Redesigning a nanobody against a DjlA N-terminal domain protein

The target is the co-chaperone DjlA N-terminal domain-containing protein from Hyalangium: MTDSPGLESRFYIEVLKLLLQVITSDDQIAPEELTHFSTVARRWNVPASEADVLMERLKQGQPLPAPDMGLLRSRPQDVMEAARTLVGVDQRIDAEELNMLVQIRELLGI

The starting nanobody, numbered sequentially along its chain, is: QVQLVEYGGGSVQAGGYLRLSCVASGSTISSYRMGWYRQAPGKERELVASIRKSGKTFYADSVKGRFTISRDNAKNTVYLQMNSLKPEDTAVYYCAAKKGLFSLDYYWGQGTQVTVSS

The predicted pose of the binder on its target:
């Protein structure tokens, strides 16, 4: 199961789909959030073209494509690590942000 | 650039109630996620309640069922109705605004003291 460069990139594309849906489900997204999400996507080696599609849909209030939950559930601890990175857990986070991480865990069945 | 001012703090006996108001100026709150935080002496500031642009709410476990957050975008005001107050609710209460879940800037009010005596 060695990941090719495209396979790991595909995993993080699906991570972004899930996390951004949960994070932005009934909020407008701020420009600084888009910048932050794009920076994290680049660190995960997600191609800019793929990340830009997701960010543009968020800007327009359009639904994101459905994530591949089978893939995400096959690597649930990696999804949780990515979630903590995206929300900035190494900084102080509030109880509402922690509750969102719990929701993601529940979606993953862990 | 939103400026926030809290009103409605004071002293009350346990079991009592207070209603806090947070009046915003400089920008409309309709585009902000709003929240109430509190900080007791010697403790870290903690989220009490938040309300999203959609009206969806979140409450800390310690206040669920007793506190209600609401927003009136036409009056540019957020409220915190605090019922069944306990001495443990004694704190400075702060109103906060941010545009998204982890926006870089919070806008904070100066705070209002709530004191609940037994």
């Amino acid at each position: 199961m060695t990941d090719s460069p495209g396979l790991e990139s595909r995993f993080y594309i699906e991570v972004l789909k899930l996390l951004l849906q949960v994070i932005t489900s009934d909020d407008q997204i701020a420009p600084e959030e888009l910048t932050h999400f794009s920076t994290v996507a680049r660190r995960w080696n997600v191609p800019a073209s793929e990340a830009d599609v997701l960010m543009e849909r968020l800007k327009q209030g359009q639904p994101l494509p459905a994530p591949d939950m089978g893939l995400l559930r096959s690597r649930p601890q990696d999804v949780m690590e990515a979630a903590r990175t995206l929300v900035g857990v190494d900084q102080r986070i509030d109880a509402e942000e922690l509750n969102m991480l719990v929701q993601i865990r529940e979606l993953l069945g862990i | 650039q939103v400026q926030l001012v809290e009103y409605g703090g004071g002293s009350v006996q346990a079991g009592g109630y207070l209603r806090l108001s947070c009046v915003a100026s400089g920008s409309t709150i309709s585009s902000y996620r709003m929240g109430w935080y509190r900080q007791a002496p010697g403790k870290e500031r903690e989220l009490v309640a938040s309300i999203r642009k959609s009206g969806k709410t979140f409450y800390a476990d310690s206040v669920k069922g007793r506190f209600t957050i609401s927003r009136d975008n036409a009056k540019n005001t957020v409220y915190l109705q605090m019922n069944s107050l306990k001495p443990e609710d004694t704190a400075v209460y702060y109103c906060a605004a941010k545009k998204g879940l982890f926006s870089l800037d919070y806008y904070w009010g100066q705070g209002t003291q709530v004191t609940v005596s037994s």

Every structure and change in binding described here is a computed prediction, not an experimental observation.

We begin in the binder's CDR3 with Gly100→His/Leu104→Tyr, a predicted loss, so the starting sequence remains our baseline. The original residues only graze the target's Glu33 and Glu32, and the new design has no reliable pose. Two added rings may crowd the loop, but such faint contacts explain little.

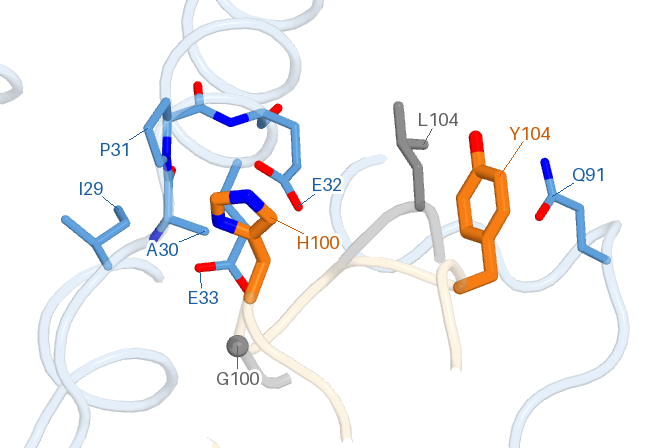
Leu104→Tyr and Gly100→His are laid onto the earlier pose near target Glu32 and Glu33, with old side chains gray, new ones orange and target residues blue. Each close-up shows one of several predicted models, with close polar atoms joined by dashes; the text goes by what most predictions agree on, which may be fewer bonds.

Arg33→Asn/Phe102→Leu gives a predicted gain and becomes the baseline. In CDR1, Asn33 gives up arginine's salt bridges to target Asp27 and Glu96, though the binder's Arg52 picks up Asp27. In CDR3, Phe102 lay against target Ile23, His36 and Phe37. Leucine leaves His36 but adds Val87, Val89, Glu97 and Met100, and its backbone bonds to Glu33. A better fit in this largely hydrophobic patch may contribute, though the two replacements cannot be separated.

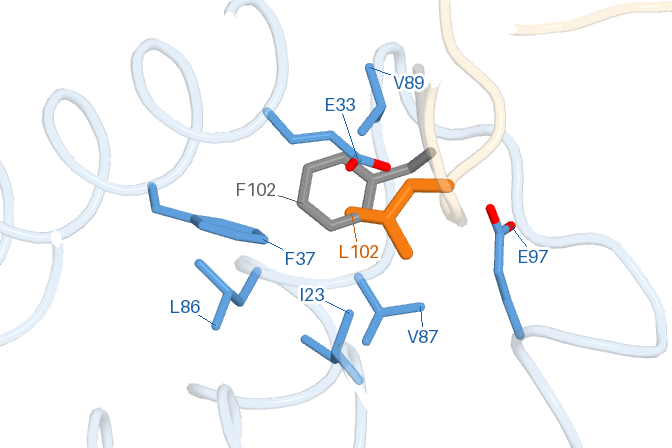
Phe102→Leu is shown among target Ile23, Phe37, Val87 and Val89.

With Arg52→Leu/Ser103→His we get a large predicted loss and keep the baseline. Arg52, in CDR2, paired with target Asp27 and Glu96, while Ser103 hydrogen-bonded to Asp94 and Glu97. No convincing pose emerges, plausibly because leucine cannot pair with acids and histidine needs more room than serine.

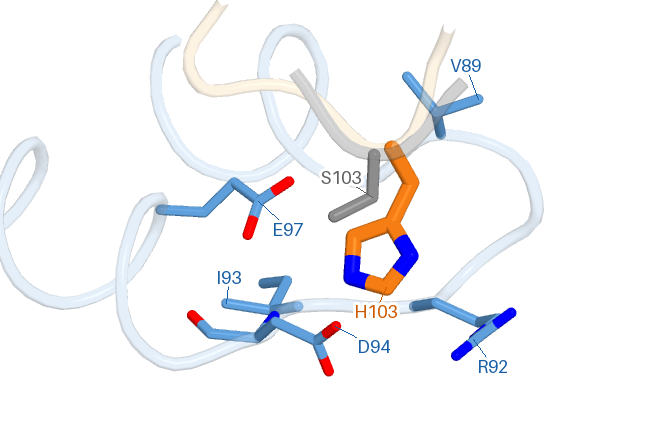
Ser103→His is shown beside target Asp94 and Glu97.

Next is Asn33→Tyr/Lys99→Glu, a predicted gain that we carry forward. Asn33 had no stable partner, whereas tyrosine reaches target Glu96, resting against it and donating a hydrogen bond. Lys99 only brushed target Ala30, and Glu99 now sits near the like-charged Glu32. That looks unfavorable, so tyrosine is the easier explanation, although binder residues 53 and 54 also gain backbone bonds to target Asp27.

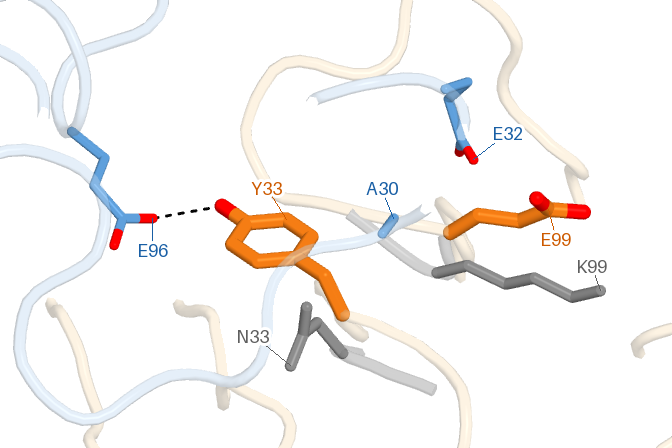
Lys99→Glu and Asn33→Tyr are shown with target Ala30, Glu32 and Glu96.

Tyr33→Arg/Phe58→Tyr produces a large predicted loss, leaving the baseline in place. Tyrosine's hold on target Glu96 is removed, and a hydroxyl is added to the CDR2 ring that lies on Ala95, Glu96 and Asn99. The model cannot place this design with confidence. Arg33 formed salt bridges in the starting design, so either it suits the altered loops less well or position 58 has no room for the hydroxyl.

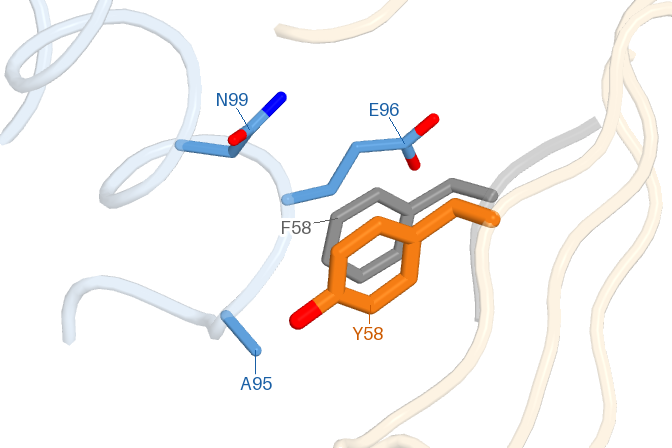
Phe58→Tyr is shown against target Ala95, Glu96 and Asn99.

Back in CDR3, Leu104→Pro/Asp105→Ser yields a predicted gain, and the baseline moves with it. Leu104 hardly met target Asp90, and Asp105 had no lasting contact. Now proline nestles against target Glu32 and Val89, and serine hydrogen-bonds to Glu32. Proline may stiffen the loop, while serine removes a negative charge from a binder facing an acidic surface.

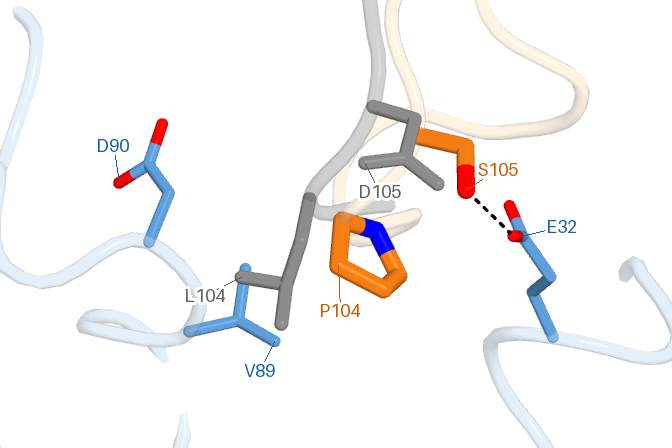
Leu104→Pro and Asp105→Ser are shown near target Glu32, Val89 and Asp90.

The design Ile29→Val/Lys53→Arg/Thr57→Leu/Ser105→Thr is a predicted gain, and all four replacements enter the baseline. Binder positions 29 and 57 have no steady contact before or after, and Thr105 preserves the bond to target Glu32. Lys53 bonded to the backbone of target Gln28, while Arg53 bonds to its side chain. These modest shifts do not clearly explain the result.

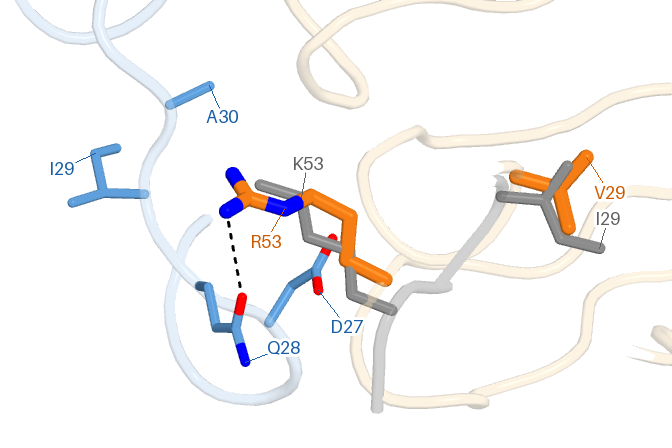
Lys53→Arg and Ile29→Val are shown near target Asp27 and Gln28.

For Ser54→Gln/Leu102→Val the outcome is a predicted loss, and neither is kept. Ser54 bonded to the backbone of target Asp26 and, through its own backbone, to Asp27. Glutamine trades those bonds for one to Gln28. Valine retains target Phe37 and Val87 but loses Ile23 and Glu97, which suggests it is too short to span the patch.

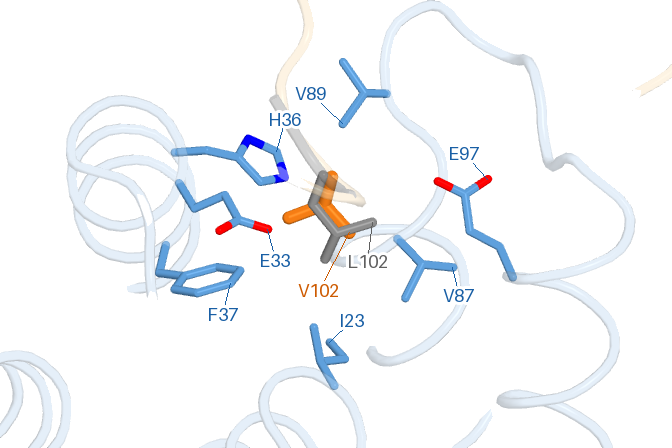
Leu102→Val is shown with target Ile23, Phe37, Val87 and Glu97.

Ser50→Asp/Leu101→Met brings a large predicted loss, with the baseline unchanged. Ser50, in CDR2, hydrogen-bonded to target Glu96, and Leu101 rested on Glu96 and Met100. The new design finds no dependable pose. Putting a carboxylate where a hydroxyl met an acid probably causes repulsion, though methionine may share the responsibility.

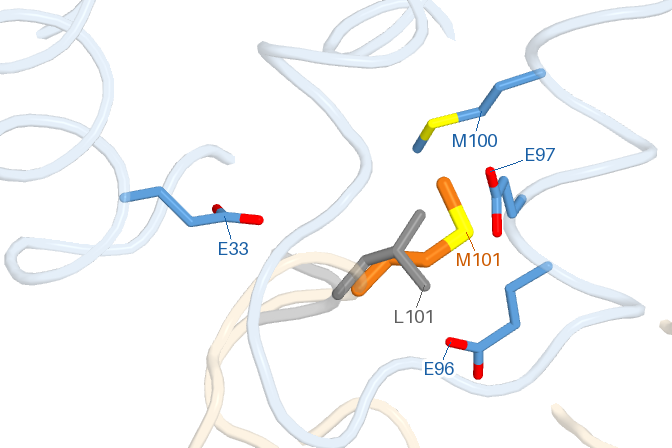
Leu101→Met is shown near target Glu33, Glu96 and Met100.

From Arg53→Met/Phe58→Gln comes a large predicted loss, and we set it aside. Methionine cannot supply arginine's hydrogen bond to target Gln28, and glutamine lacks the flat face that covered Ala95, Glu96 and Asn99. The pose is uncertain, perhaps because both sides of CDR2 are weakened together.

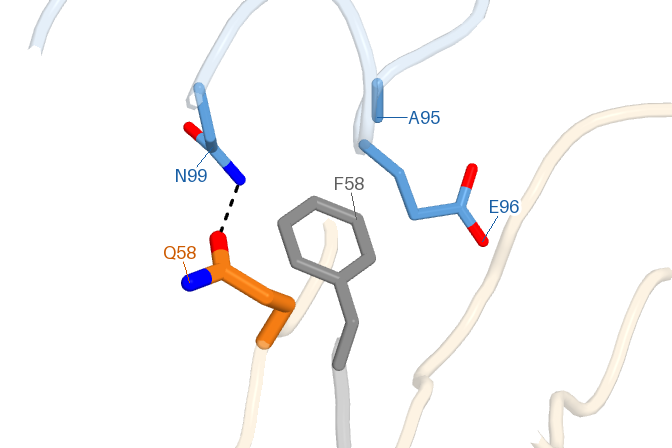
Phe58→Gln is shown beside target Ala95, Glu96 and Asn99.

Tyr33→Leu/Leu101→Phe registers a predicted loss and is not adopted. Leu33 loses both the bond to target Glu96 and the packing against it. Phe101 keeps leucine's contacts and adds target Glu97, but the binder's Glu99 and Thr105 lose their bonds to Glu32. Extra ring contact apparently does not repay the missing polar interactions.

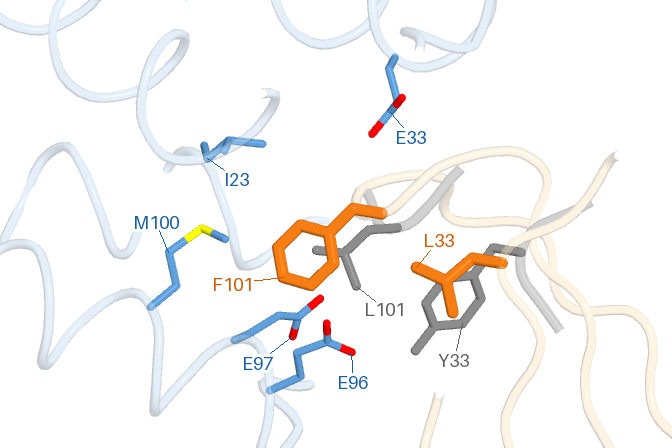
Leu101→Phe and Tyr33→Leu are shown with target Glu96, Glu97 and Met100.

Lys98→Arg/Glu99→Lys/Leu102→Phe/Thr105→Asn leaves predicted binding essentially unchanged, so the baseline stays. Arg98 is as peripheral as lysine was. Lys99 removes the like-charge pairing with target Glu32 but also a bond to its backbone, and Asn105 loses threonine's bond there. Phe102 covers much of leucine's patch, adding target Val89 and Met100. Benefits and costs may cancel, and phenylalanine is evidently tolerated in this setting.

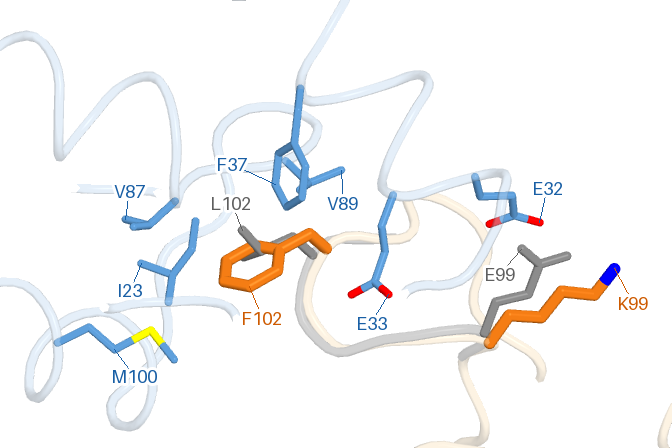
Leu102→Phe and Glu99→Lys are shown with target Ile23, Glu32, Phe37 and Met100.

Now consider Lys98→Gly/Glu99→Leu, a large predicted loss that we discard. Lys98 only skimmed target Glu97, and glycine has no stable contact. Leu99 still leans on target Glu32, but the bonds from binder positions 99 and 105 disappear. Those same bonds were lost in the previous design with no net cost, so glycine loosening the loop, or leucine sitting on an acid, may matter more.

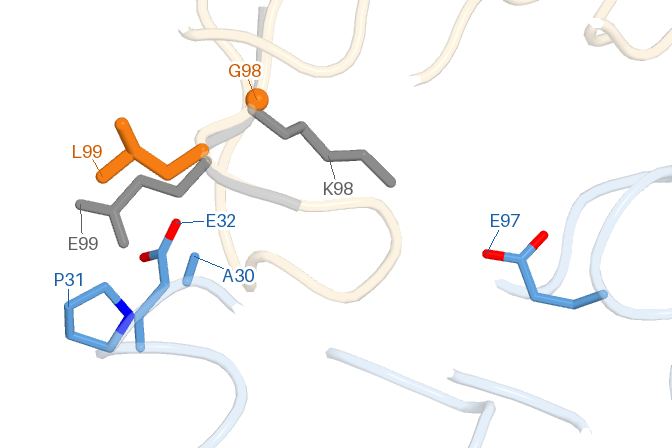
Glu99→Leu and Lys98→Gly are shown near target Glu32 and Glu97.

Ser50→Val/Ser54→Val results in a large predicted loss, and both serines stay. Val50 scarcely reaches target Glu96, where serine made a hydrogen bond. Val54 touches target Asp26 but loses serine's bonds to Asp26 and Asp27. The likely lesson is that small size alone is insufficient where a hydroxyl has a partner.

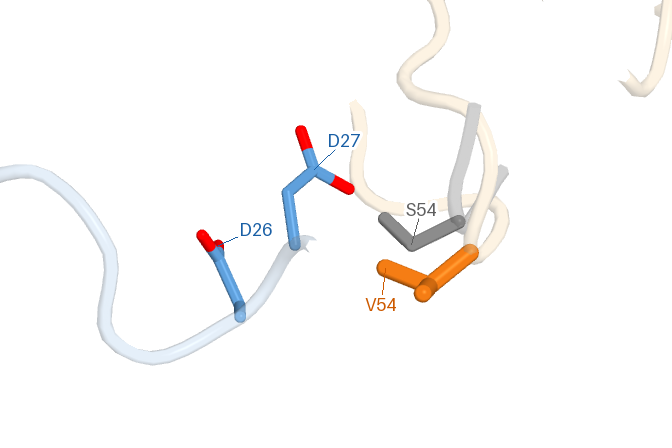
Ser54→Val is shown beside target Asp26 and Asp27.

The pair Tyr33→Asn/Arg53→Asn shows a large predicted loss, so the baseline holds. Asn33 abandons target Glu96 and only grazes Asp27. Asn53 bonds to the backbone of target Gln28 rather than its side chain, and neighboring Ser54 loses its bonds. Asn33 belonged to an earlier gain, but this again suggests that tyrosine's reach serves the position better.

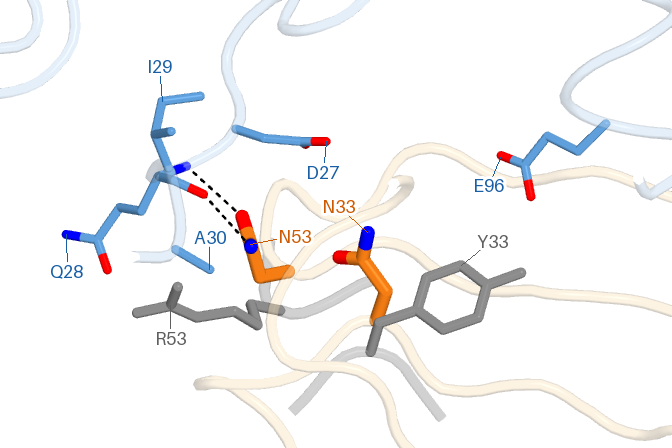
Arg53→Asn and Tyr33→Asn are shown with target Asp27, Gln28 and Glu96.

With Leu101→Asn/Pro104→His there is a large predicted loss, and we retain the baseline. Asn101 bonds to target Asp27 but no longer covers Glu96 and Met100. His104 makes a backbone bond to target Glu32 in place of proline's packing on Glu32 and Val89. Several CDR2 contacts also vanish. New hydrogen bonds seem a poor exchange for nonpolar packing here.

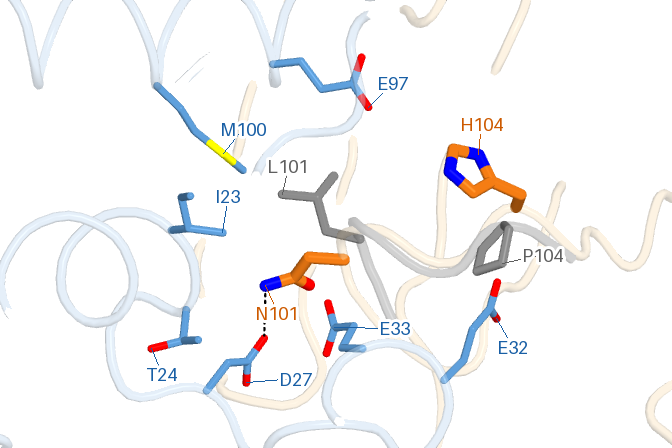
Leu101→Asn and Pro104→His are shown with target Asp27, Glu32 and Met100.

Arg52→Val/Ser54→Arg/Lys56→Gln/Lys98→Arg amounts to a large predicted loss and goes no further. It removes the salt bridges from Arg52 to target Glu96 and from Lys56 to Asp26, along with Ser54's hydroxyl. No trustworthy pose results. Two new arginines do not compensate, suggesting that the placement of positive charge matters.

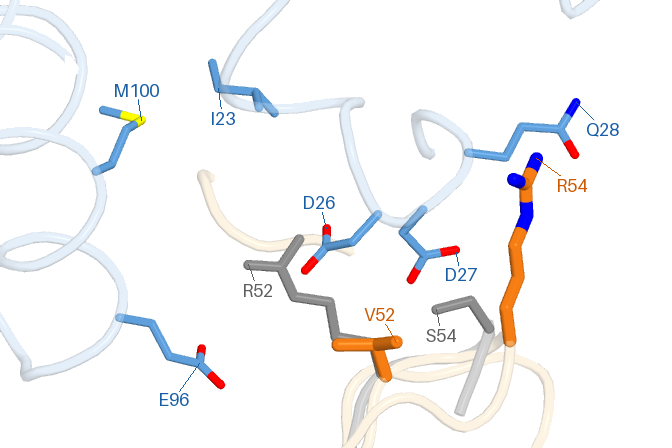
Ser54→Arg and Arg52→Val are shown near target Asp26, Asp27 and Glu96.

For Ser50→His/Arg53→Ser/Phe58→Leu/Ser103→Arg we see a large predicted loss, and the baseline stands. Bulky residues replace the serines that bond to target Glu96 and, in this baseline, Glu32. Smaller ones replace the arginine at target Gln28 and the ring over Ala95. With no secure pose and four contacts disturbed, we cannot single out a cause.

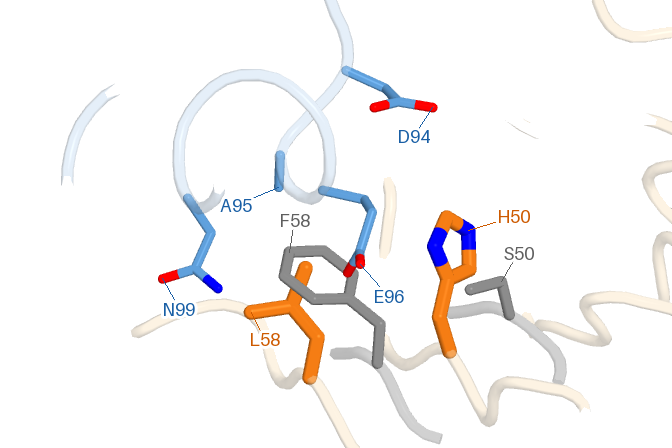
Phe58→Leu and Ser50→His are shown with target Ala95, Glu96 and Asn99.

Ser50→Asp/Ser54→Leu leads to a large predicted loss and is dropped. Aspartate again replaces the partner of target Glu96, and leucine removes the hydroxyl beside Asp26 and Asp27. The binder's placement is unresolved, as in the other Asp50 design, which is consistent with charge repulsion.

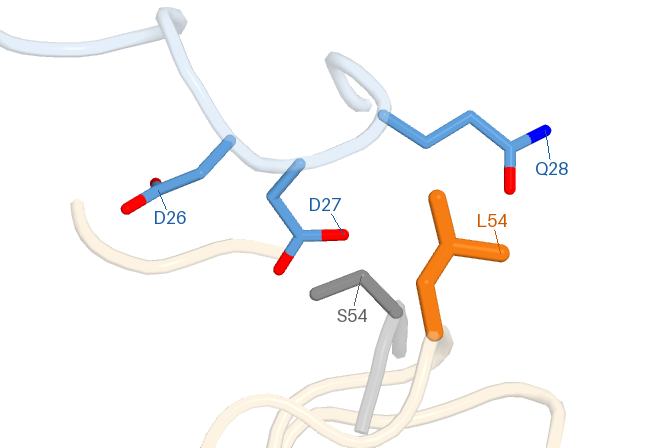
Ser54→Leu is shown near target Asp26, Asp27 and Gln28.

The best design overall is therefore the baseline, carrying Ile29→Val/Arg33→Tyr/Lys53→Arg/Thr57→Leu/Lys99→Glu/Phe102→Leu/Leu104→Pro/Asp105→Thr. It represents a large predicted gain over the start, with moderate confidence in the modelled interface.

Its sequence is: QVQLVEYGGGSVQAGGYLRLSCVASGSTVSSYYMGWYRQAPGKERELVASIRRSGKLFYADSVKGRFTISRDNAKNTVYLQMNSLKPEDTAVYYCAAKEGLLSPTYYWGQGTQVTVSS

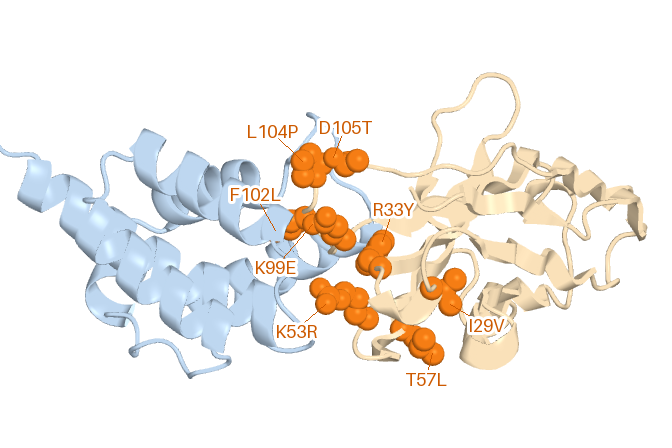
The whole final complex is shown with the target pale blue, the binder pale orange and side chains that differ from the start as orange spheres.

So what does this target want? Because replacements always came in groups, each preference is an inference. The predictions favor surrounding target Glu96 with hydrogen-bond donors and a flat ring: the binder's Tyr33, Ser50, Arg52 and Phe58. Along the target loop from Asp26 to Gln28, they favor a long donor at binder position 53, a small hydroxyl at 54 and a positive charge at 56.

In CDR3, they favor leucine at 101 against target Met100, and leucine or phenylalanine at 102 against Ile23, Phe37 and Val87. Beside target Glu32, they favor the compact run of Ser103, Pro104 and Thr105. They disfavor an acid at binder position 50, bulky or nonpolar substitutes for the contacting serines, removal of Arg52's charge, shorter side chains at 101 and 102, and glycine at 98 combined with leucine at 99.